# Shaping a minibinder against elongation factor P

The target is elongation factor P, a bacterial protein that helps the ribosome translate runs of proline. This example comes from the Terrabacteria group, and the site is a patch of beta strands and adjoining loops.

Target sequence: MINVTELRPGNYFTEAGEIYNVLDILLNKTAMRKMIAKLKVKNVRTGAITEQTYNSGYQIDRISISKHKMTYLYDSGDFLVFMNTETFEQVELSKESLTWELNFIVPNSEVEMAGYEGEIFGITLAPKVALKITECAPGVKGNTVQNATKDAIVETGLRVSVPLFIEEGEVIMVKTTDGSYDGRA

Starting binder, 70 residues: EKISRKEVKKFFDENREKLGGAGEDLEEALKNEGDPFELLVAVIRMRAKIKDPELKAKAREVAQRLMESQ

Predicted structure:
């Protein structure tokens, strides 16, 4: 166990039977109050992002996660099904916990997954992914105003604003942090 | 160890009666020349429904060989 003030963004910890990923930490000192740590955390099983507040000196259980290469197989309705390519063991994760990640993974692709004590709980997204455009208006050339954009739908269903010259069927790079266009593939 | 679509069909035909309803996804996937990944997924979904341990193990081997054939 460690002092809560030792947590850094990207760390994982357990508390009350849940696993949390630290997104941000803010330490406040005031003359009128005890020093406190405010944590912005993501519950790895539910995907919920919340704020948790602890007094400085509170002991927290920081954990190390394991990384696993898996193949995304299919969407079974309430769950997504993955398979370890070495052991062929299958893992199901709830769609609710992976709402954001679903925008960036396609069946038959390899994904890196995070685990702890035999539980696989999430996906680690690459910073950018290549995705094929399935719907957008025809491309426009000529006297186009700079920075003009149009909406496109990629193969995962994500809506992405793209330059007007982009056409249906093209493969684009998309940032996984915010879902934005990052160039042609 | 690769496995062909014909070999997967042979496995299905030889075990059709034992598979019963568990084989429906695989039967549908075998009807058409389709994406080999879709065939793999059909075998995996079928295996999840199989109760006979010996047949379940054979289905696992088929899935493994299909994965190696991708």
């Amino acid at each position: 166990m460690i002092n809560v003030t030792e947590l850094r963004p990207g760390n994982y910890f357990t508390e009350a039977g849940e696993i949390y990923n630290v997104l941000d930490i803010l330490l406040n000192k005031t003359a009128m109050r005890k020093m406190i740590a405010k944590l912005k955390v993501k519950n790895v099983r539910t995907g919920a992002i919340t704020e948790q507040t602890y007094n400085s000196g509170y002991q927290i259980d920081r954990i190390s996660i394991s990384k696993h290469k898996m193949t995304y197989l299919y969407d079974s309705g309430d769950f997504l099904v993955f398979m370890n390519t070495e052991t062929f063991e299958q893992v199901e994760l709830s769609k609710e916990s992976l709402t954001w990640e679903l925008n960036f993974i396609v069946p038959n692709s390899e994904v890196e997954m995070a685990g702890y004590e035999g539980e696989i709980f999430g996906i680690t997204l690459a910073p950018k992914v290549a995705l094929k455009i399935t719907e957008c208006a025809p491309g426009v050339k000529g006297n186009t105003v700079q920075n003009a954009t149009k909406d496109a739908i990629v193969e995962t269903g994500l809506r992405v604003s793209v330059p007007l010259f982009i056409e249906e069927g093209e493969v684009i790079m998309v940032k996984t942090t915010d879902g934005s266009y990052d160039g042609r593939a | 160890e690769k496995i062909s679509r014909k070999e997967v069909k042979k496995f299905f035909d030889e075990n059709r009666e034992k598979l019963g309803g568990a084989g429906e996804d695989l039967e549908e996937a075998l009807k058409n020349e389709g994406d080999p990944f879709e065939l793999l997924v059909a075998v995996i979904r079928m295996r999840a429904k199989i109760k006979d341990p010996e047949l379940k193990a054979k289905a696992r081997e088929v899935a493994q060989r299909l994965m190696e054939s991708q």

All structures and effects on binding described here are computed, not measured.

At the start, the binder's helix 3 places F37 against target L73, P107 and N108, V41 and R45 against target Y74, and I44 against target L73 and M83. On helix 4, R60 hydrogen-bonds to the backbone of target T87, while Q64 and M67 both touch target F88. Each variant is built from and compared with the best design so far, called the template.

## Helix 4 beside target M83 and F88

If M67->Y is made, is binding predicted to suffer?

Result: No, it is predicted to improve, and this variant becomes the template. Methionine lies against target T71, M83, T85 and F88. Tyrosine keeps all but T71 and adds a hydrogen bond to target E110. A ring tipped with a hydroxyl plausibly suits this hydrophobic patch with an acidic rim. Elsewhere, binder L40 reaches target M83, binder V41 reaches target L73, and binder R47 forms a salt bridge with target E89.

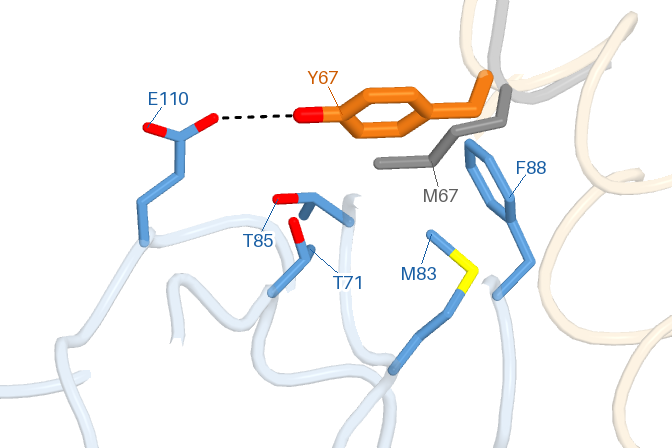
M67->Y beside target T71, M83, T85, F88 and E110, with the old side chain gray, the new one orange and target residues blue. The close-ups each come from a single predicted structure, whose polar contacts are dashed; the text follows the consensus of the predictions, so the two can differ.

## Helix 3 beside target L73, P107 and N108

True or false: the F37->D variant and the template are predicted to bind about equally?

Result: False; the variant is predicted to bind far worse. Phenylalanine covers target L73, P107 and N108, whereas the variant cannot be placed reliably on the target. A short, charged side chain probably offers too little nonpolar surface and is costly to bury.

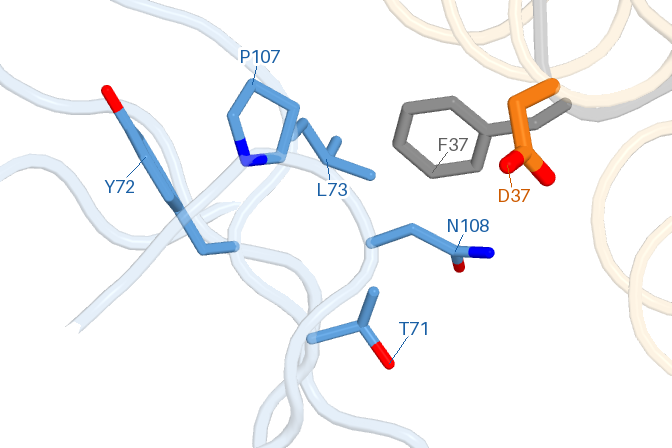
F37->D, overlaid on the template's pose, near target L73, P107 and N108.

Good or bad for predicted binding: F37->Y + A48->S?

Result: Bad. Tyrosine stays against target L73 and N108 and hydrogen-bonds to the backbone of target Y72, L73 and N108, but leaves P107. Binder position 48 only grazes target Q90 with either side chain. Binder L40, V41 and Y67 lose their links to target M83, L73 and E110, respectively. Accommodating the new hydroxyl at 37 may shift the binder, although neither change is tested alone.

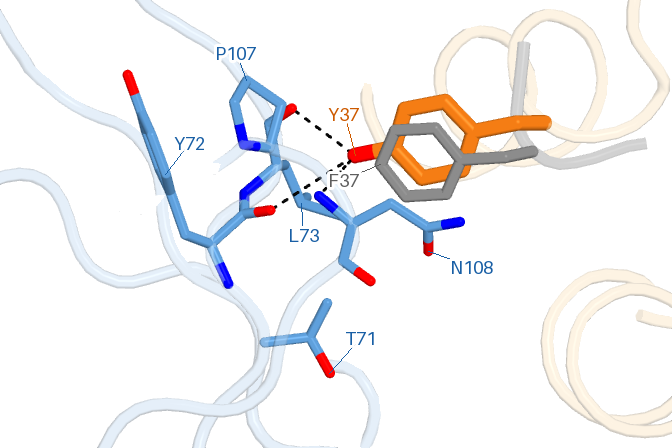
F37->Y near target Y72, L73, P107 and N108.

After F37->L, is the binder expected to bind more or less avidly?

Result: Far less avidly, by prediction. No dependable bound arrangement emerges to replace the ring's contacts with target L73, P107 and N108. Since leucine is also hydrophobic, the size and flat shape of phenylalanine seem to matter.

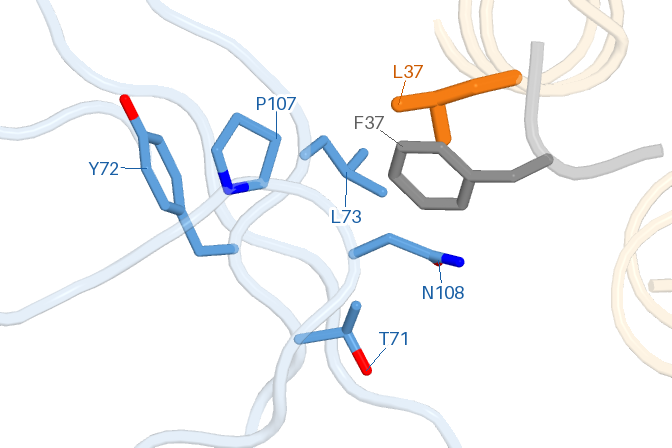
F37->L near target L73, P107 and N108.

## The hydrophobic middle of the interface

What is the expected binding outcome of L40->I + Y67->T?

Result: Probably much diminished binding. In the template, binder L40 on helix 3 and Y67 on helix 4 both touch target M83; the variant's placement is uncertain. Both replacements branch close to the backbone, which helices tend to disfavor, and threonine lacks tyrosine's reach toward target F88 and E110. Either change could be responsible.

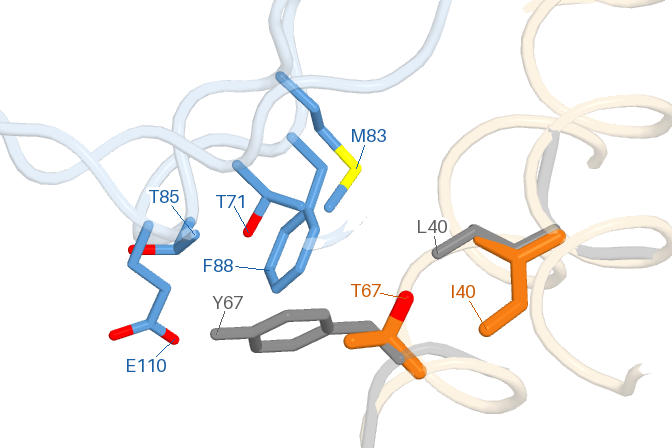
L40->I + Y67->T, overlaid on the template's pose, near target M83, F88 and E110.

If V41->F is made, is binding predicted to suffer?

Result: Yes, severely. Valine on helix 3 nestles against target L73 and Y74, and with phenylalanine the binder finds no convincing fit. The likely reason is that a large ring crowds a space suited to a small side chain.

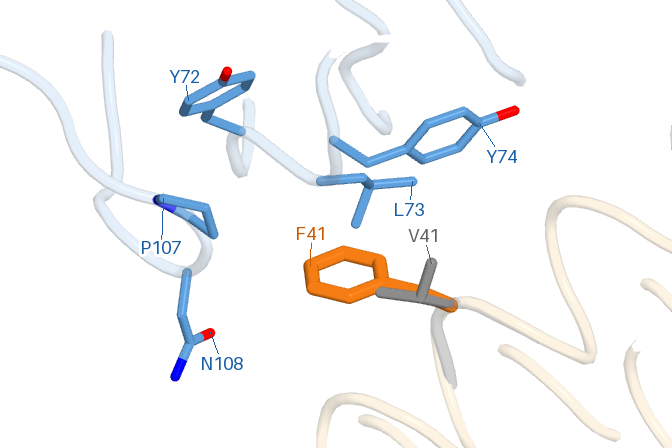
V41->F, overlaid on the template's pose, near target Y72, L73 and Y74.

## Around the rings of target Y74 and F88

True or false: the R45->K + Q64->K variant and the template are predicted to bind about equally?

Result: False; the variant is predicted to bind better, so both lysines join Y67 in the template. Binder position 45 still rests on target Y74, and position 64 on target F88. Lysine can lay its carbon chain along an aromatic ring while keeping its charge in water, but the unchanged contacts do not explain the gain or assign it to either change.

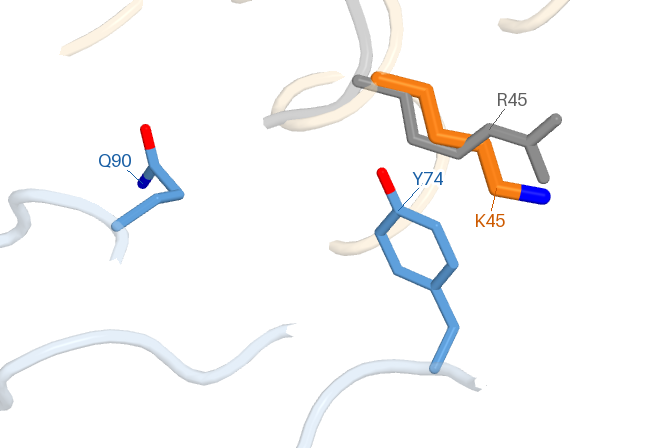
R45->K near target Y74 and Q90.

Good or bad for predicted binding: K45->Y + Y67->L?

Result: Very bad. Where lysine rests on target Y74, tyrosine only brushes Y74 and Q90. Leucine at 67 keeps target M83 and F88 but gives up T85 and the hydrogen bond to E110. Binder I44 and A63 now touch target F88, and binder R60 bonds to the backbone of target E86, apparently without making up the difference. Both changes may contribute.

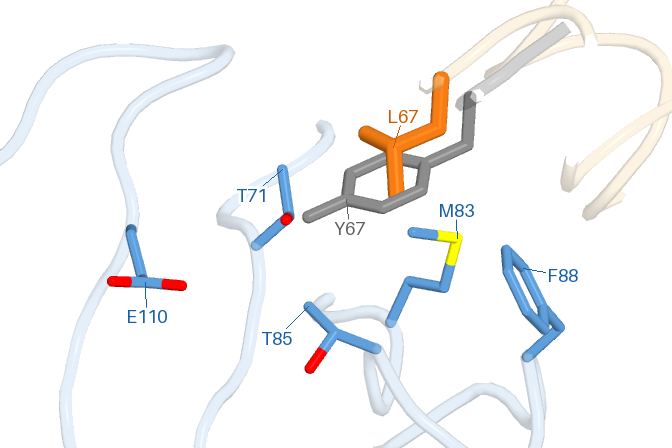
Y67->L near target M83, T85, F88 and E110.

After L40->W + K64->M, is the binder expected to bind more or less avidly?

Result: Far less avidly, the prediction suggests. The template holds L40 against target M83 and K64 against target F88, while the variant's contacts cannot be assigned with confidence. Tryptophan may be too bulky for position 40, though its effect cannot be separated from removing the charge at 64.

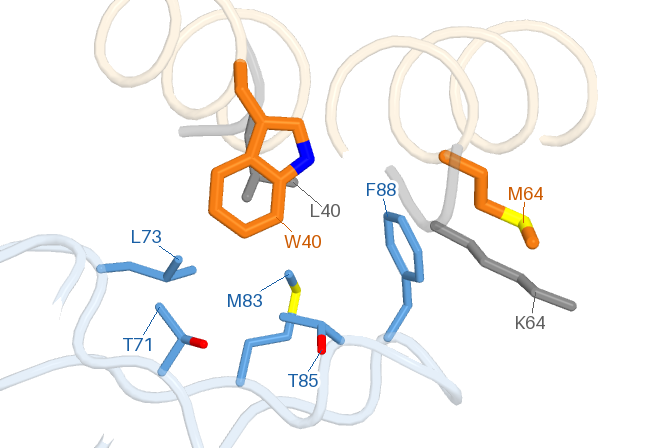
L40->W + K64->M near target L73, M83 and F88.

What is the expected binding outcome of K64->R?

Result: Probably unchanged binding, and the template keeps K64. Arginine lies on target F88 as lysine does, suggesting that either long, positive side chain serves here. Binder L40 slips off target M83 at no evident cost.

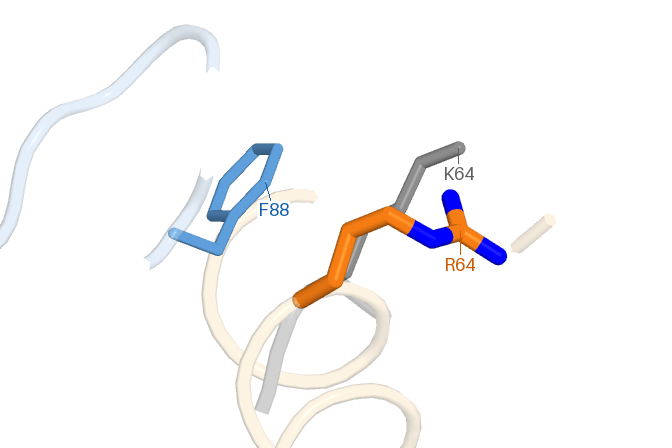
K64->R beside target F88.

## Helix 3 across the target's strands

If I44->V is made, is binding predicted to suffer?

Result: No, predicted binding improves, and V44 enters the template. Isoleucine touches target L73, M83 and Q90. Valine, one carbon smaller, keeps L73 and Q90 and releases M83, while binder L40 gains contact with target L73. The trim may let neighboring side chains settle more comfortably onto the strands.

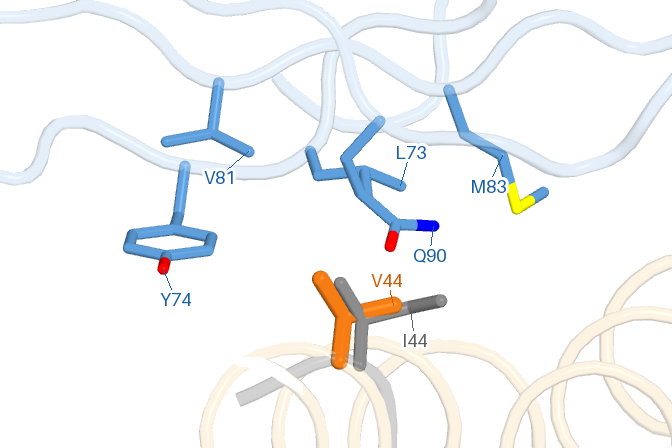
I44->V near target L73, V81, M83 and Q90.

True or false: the L40->Y + K64->W variant and the template are predicted to bind about equally?

Result: False; the variant is predicted to bind far worse. In the template, L40 meets target L73 and M83, and K64 meets target F88. With aromatic rings at both positions, the binder has no trustworthy placement. Crowding at 40 would fit the earlier tryptophan variant too, but both variants also alter position 64.

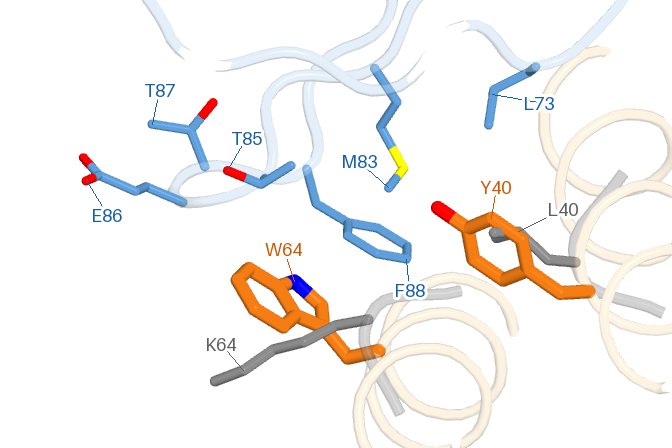
L40->Y + K64->W near target L73, M83, T85 and F88.

Good or bad for predicted binding: R47->H?

Result: Bad. Arginine makes a salt bridge with target E89 and a hydrogen bond to Q90, whereas histidine merely skims target F88 and E89. Shorter and mostly uncharged, it seems unable to serve this polar edge. Binder L40 also loses target L73, and binder Y67 loses a contact with target T71 that is present in this template.

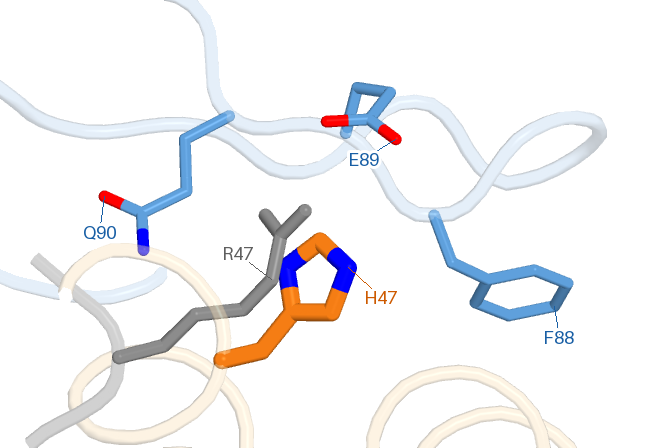
R47->H near target F88, E89 and Q90.

After V41->L, is the binder expected to bind more or less avidly?

Result: Far less avidly, as computed. Leucine touches target L73 and Y74 just as valine does, but neighboring binder L40 loses both target L73 and M83. Binder Y67 gains a hydrogen bond to target T71, which does not rescue the variant. The longer side chain may prop helix 3 away from the strands, consistent with the result for phenylalanine here.

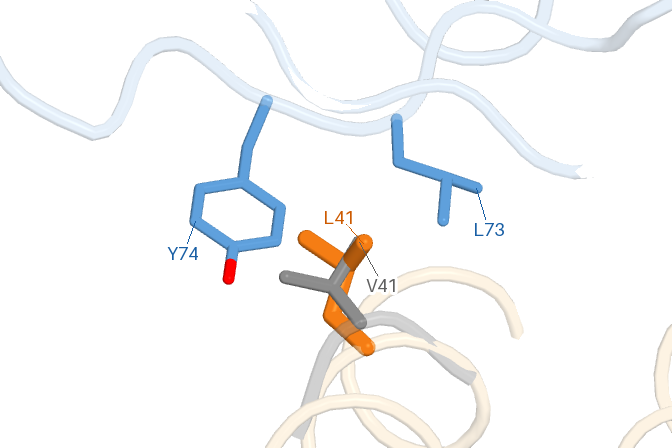
V41->L beside target L73 and Y74.

What is the expected binding outcome of F37->Q?

Result: Probably much diminished binding. Glutamine retains target N108 but leaves L73 and P107, and the template's hydrogen bond from binder Q70 to target N108 disappears. A flexible amide appears to be a poor substitute for a ring against these nonpolar residues.

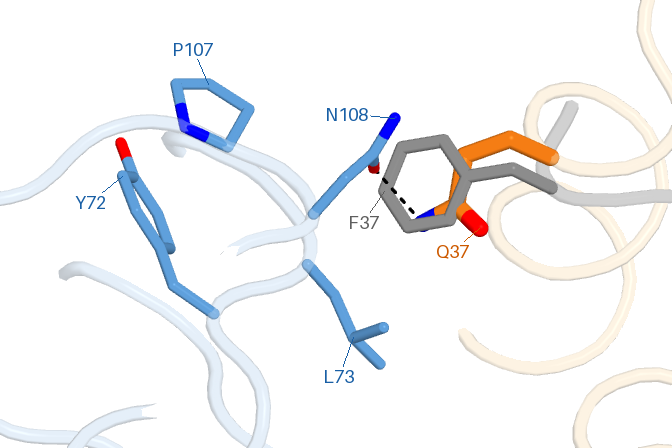
F37->Q near target Y72, L73, P107 and N108.

If V44->Y is made, is binding predicted to suffer?

Result: No, it is predicted to hold steady, and the template keeps V44. Tyrosine retains target L73 and Q90, reaches M83 and hydrogen-bonds to the backbone of F88. Meanwhile, binder Y67 loses target T71 and E110, and binder Q70 loses target N108. The gains and losses may cancel. Position 44 evidently has room for a ring, so valine's advantage over isoleucine is unlikely to be a matter of size alone.

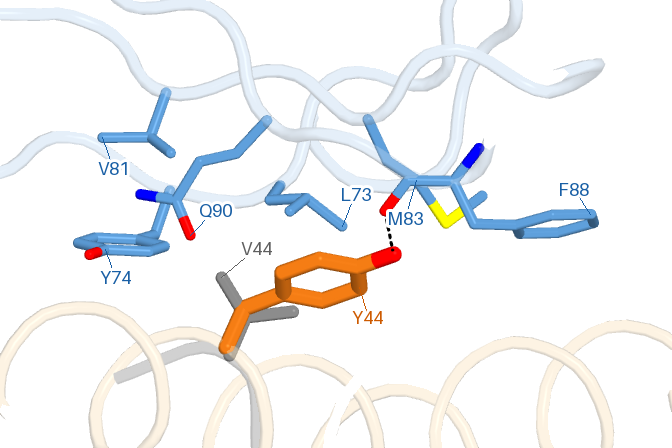
V44->Y near target L73, M83, F88 and Q90.

## The charged side chains on target Y74 and F88

True or false: the K45->R + K64->R variant and the template are predicted to bind about equally?

Result: False; the variant is predicted to bind worse. The arginines rest on target Y74 and F88 as the lysines do, but binder L40 loses target L73. Because K64->R alone makes little difference in an earlier template, position 45 is the likelier cause, though K45->R is not tested by itself.

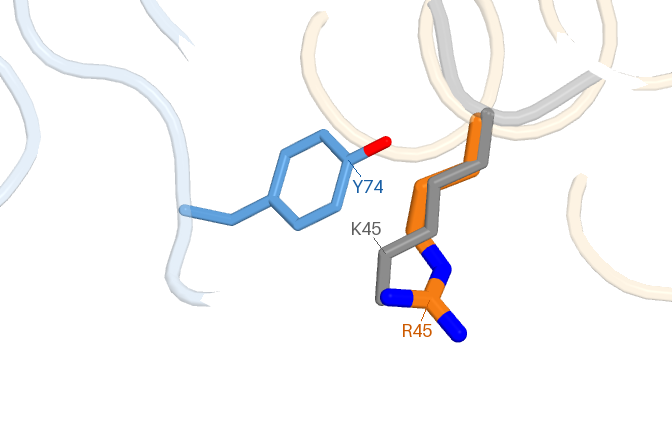
K45->R beside target Y74.

## The whole interface

The best design carries I44->V + R45->K + Q64->K + M67->Y. It is predicted to bind far better than the starting binder, and its interface is modelled with confidence.

Final sequence: EKISRKEVKKFFDENREKLGGAGEDLEEALKNEGDPFELLVAVVKMRAKIKDPELKAKAREVAKRLYESQ

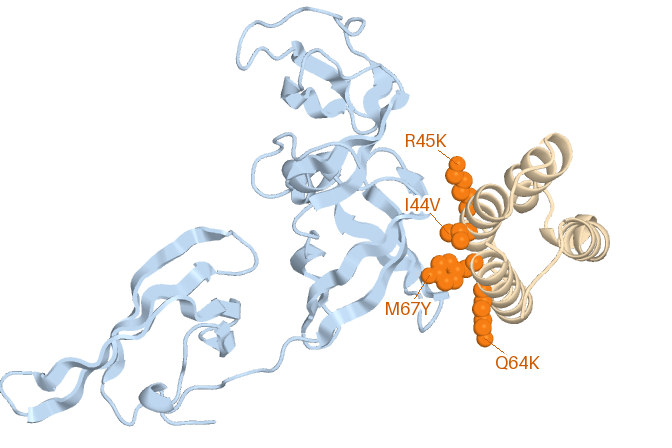
The final complex, with the target pale blue, the binder pale orange and side chains that differ from the start as orange spheres.

What does this target want from a binder?

The predictions favor a closely fitted hydrophobic face on helix 3. Binder F37 covers target L73, P107 and N108, and is preferred to aspartate, leucine and glutamine, and possibly tyrosine. Position 41 favors a small valine against target L73 and Y74. Leucine at 40 spans target L73 and M83, although the evidence against replacing it comes only from paired changes. Position 44 is more forgiving, accepting valine and tyrosine about equally.

On helix 4, the predictions favor tyrosine at 67, which covers target T71, M83, T85 and F88 while bonding to E110. Around this core they favor long, positive side chains: arginine at 47 for target E89 and Q90, probably lysine at 45 for target Y74, and lysine or arginine at 64 for target F88. Binder R60 meets target F88 and E89, and binder Q70 bonds to target N108, but neither is varied.

The predictions argue against enlarging position 41, removing the ring at 37 or trading R47 for histidine, and less certainly against bulky rings at 40 or shorter side chains at 67. A new hydrogen bond is no assurance of better predicted binding when packing elsewhere is lost.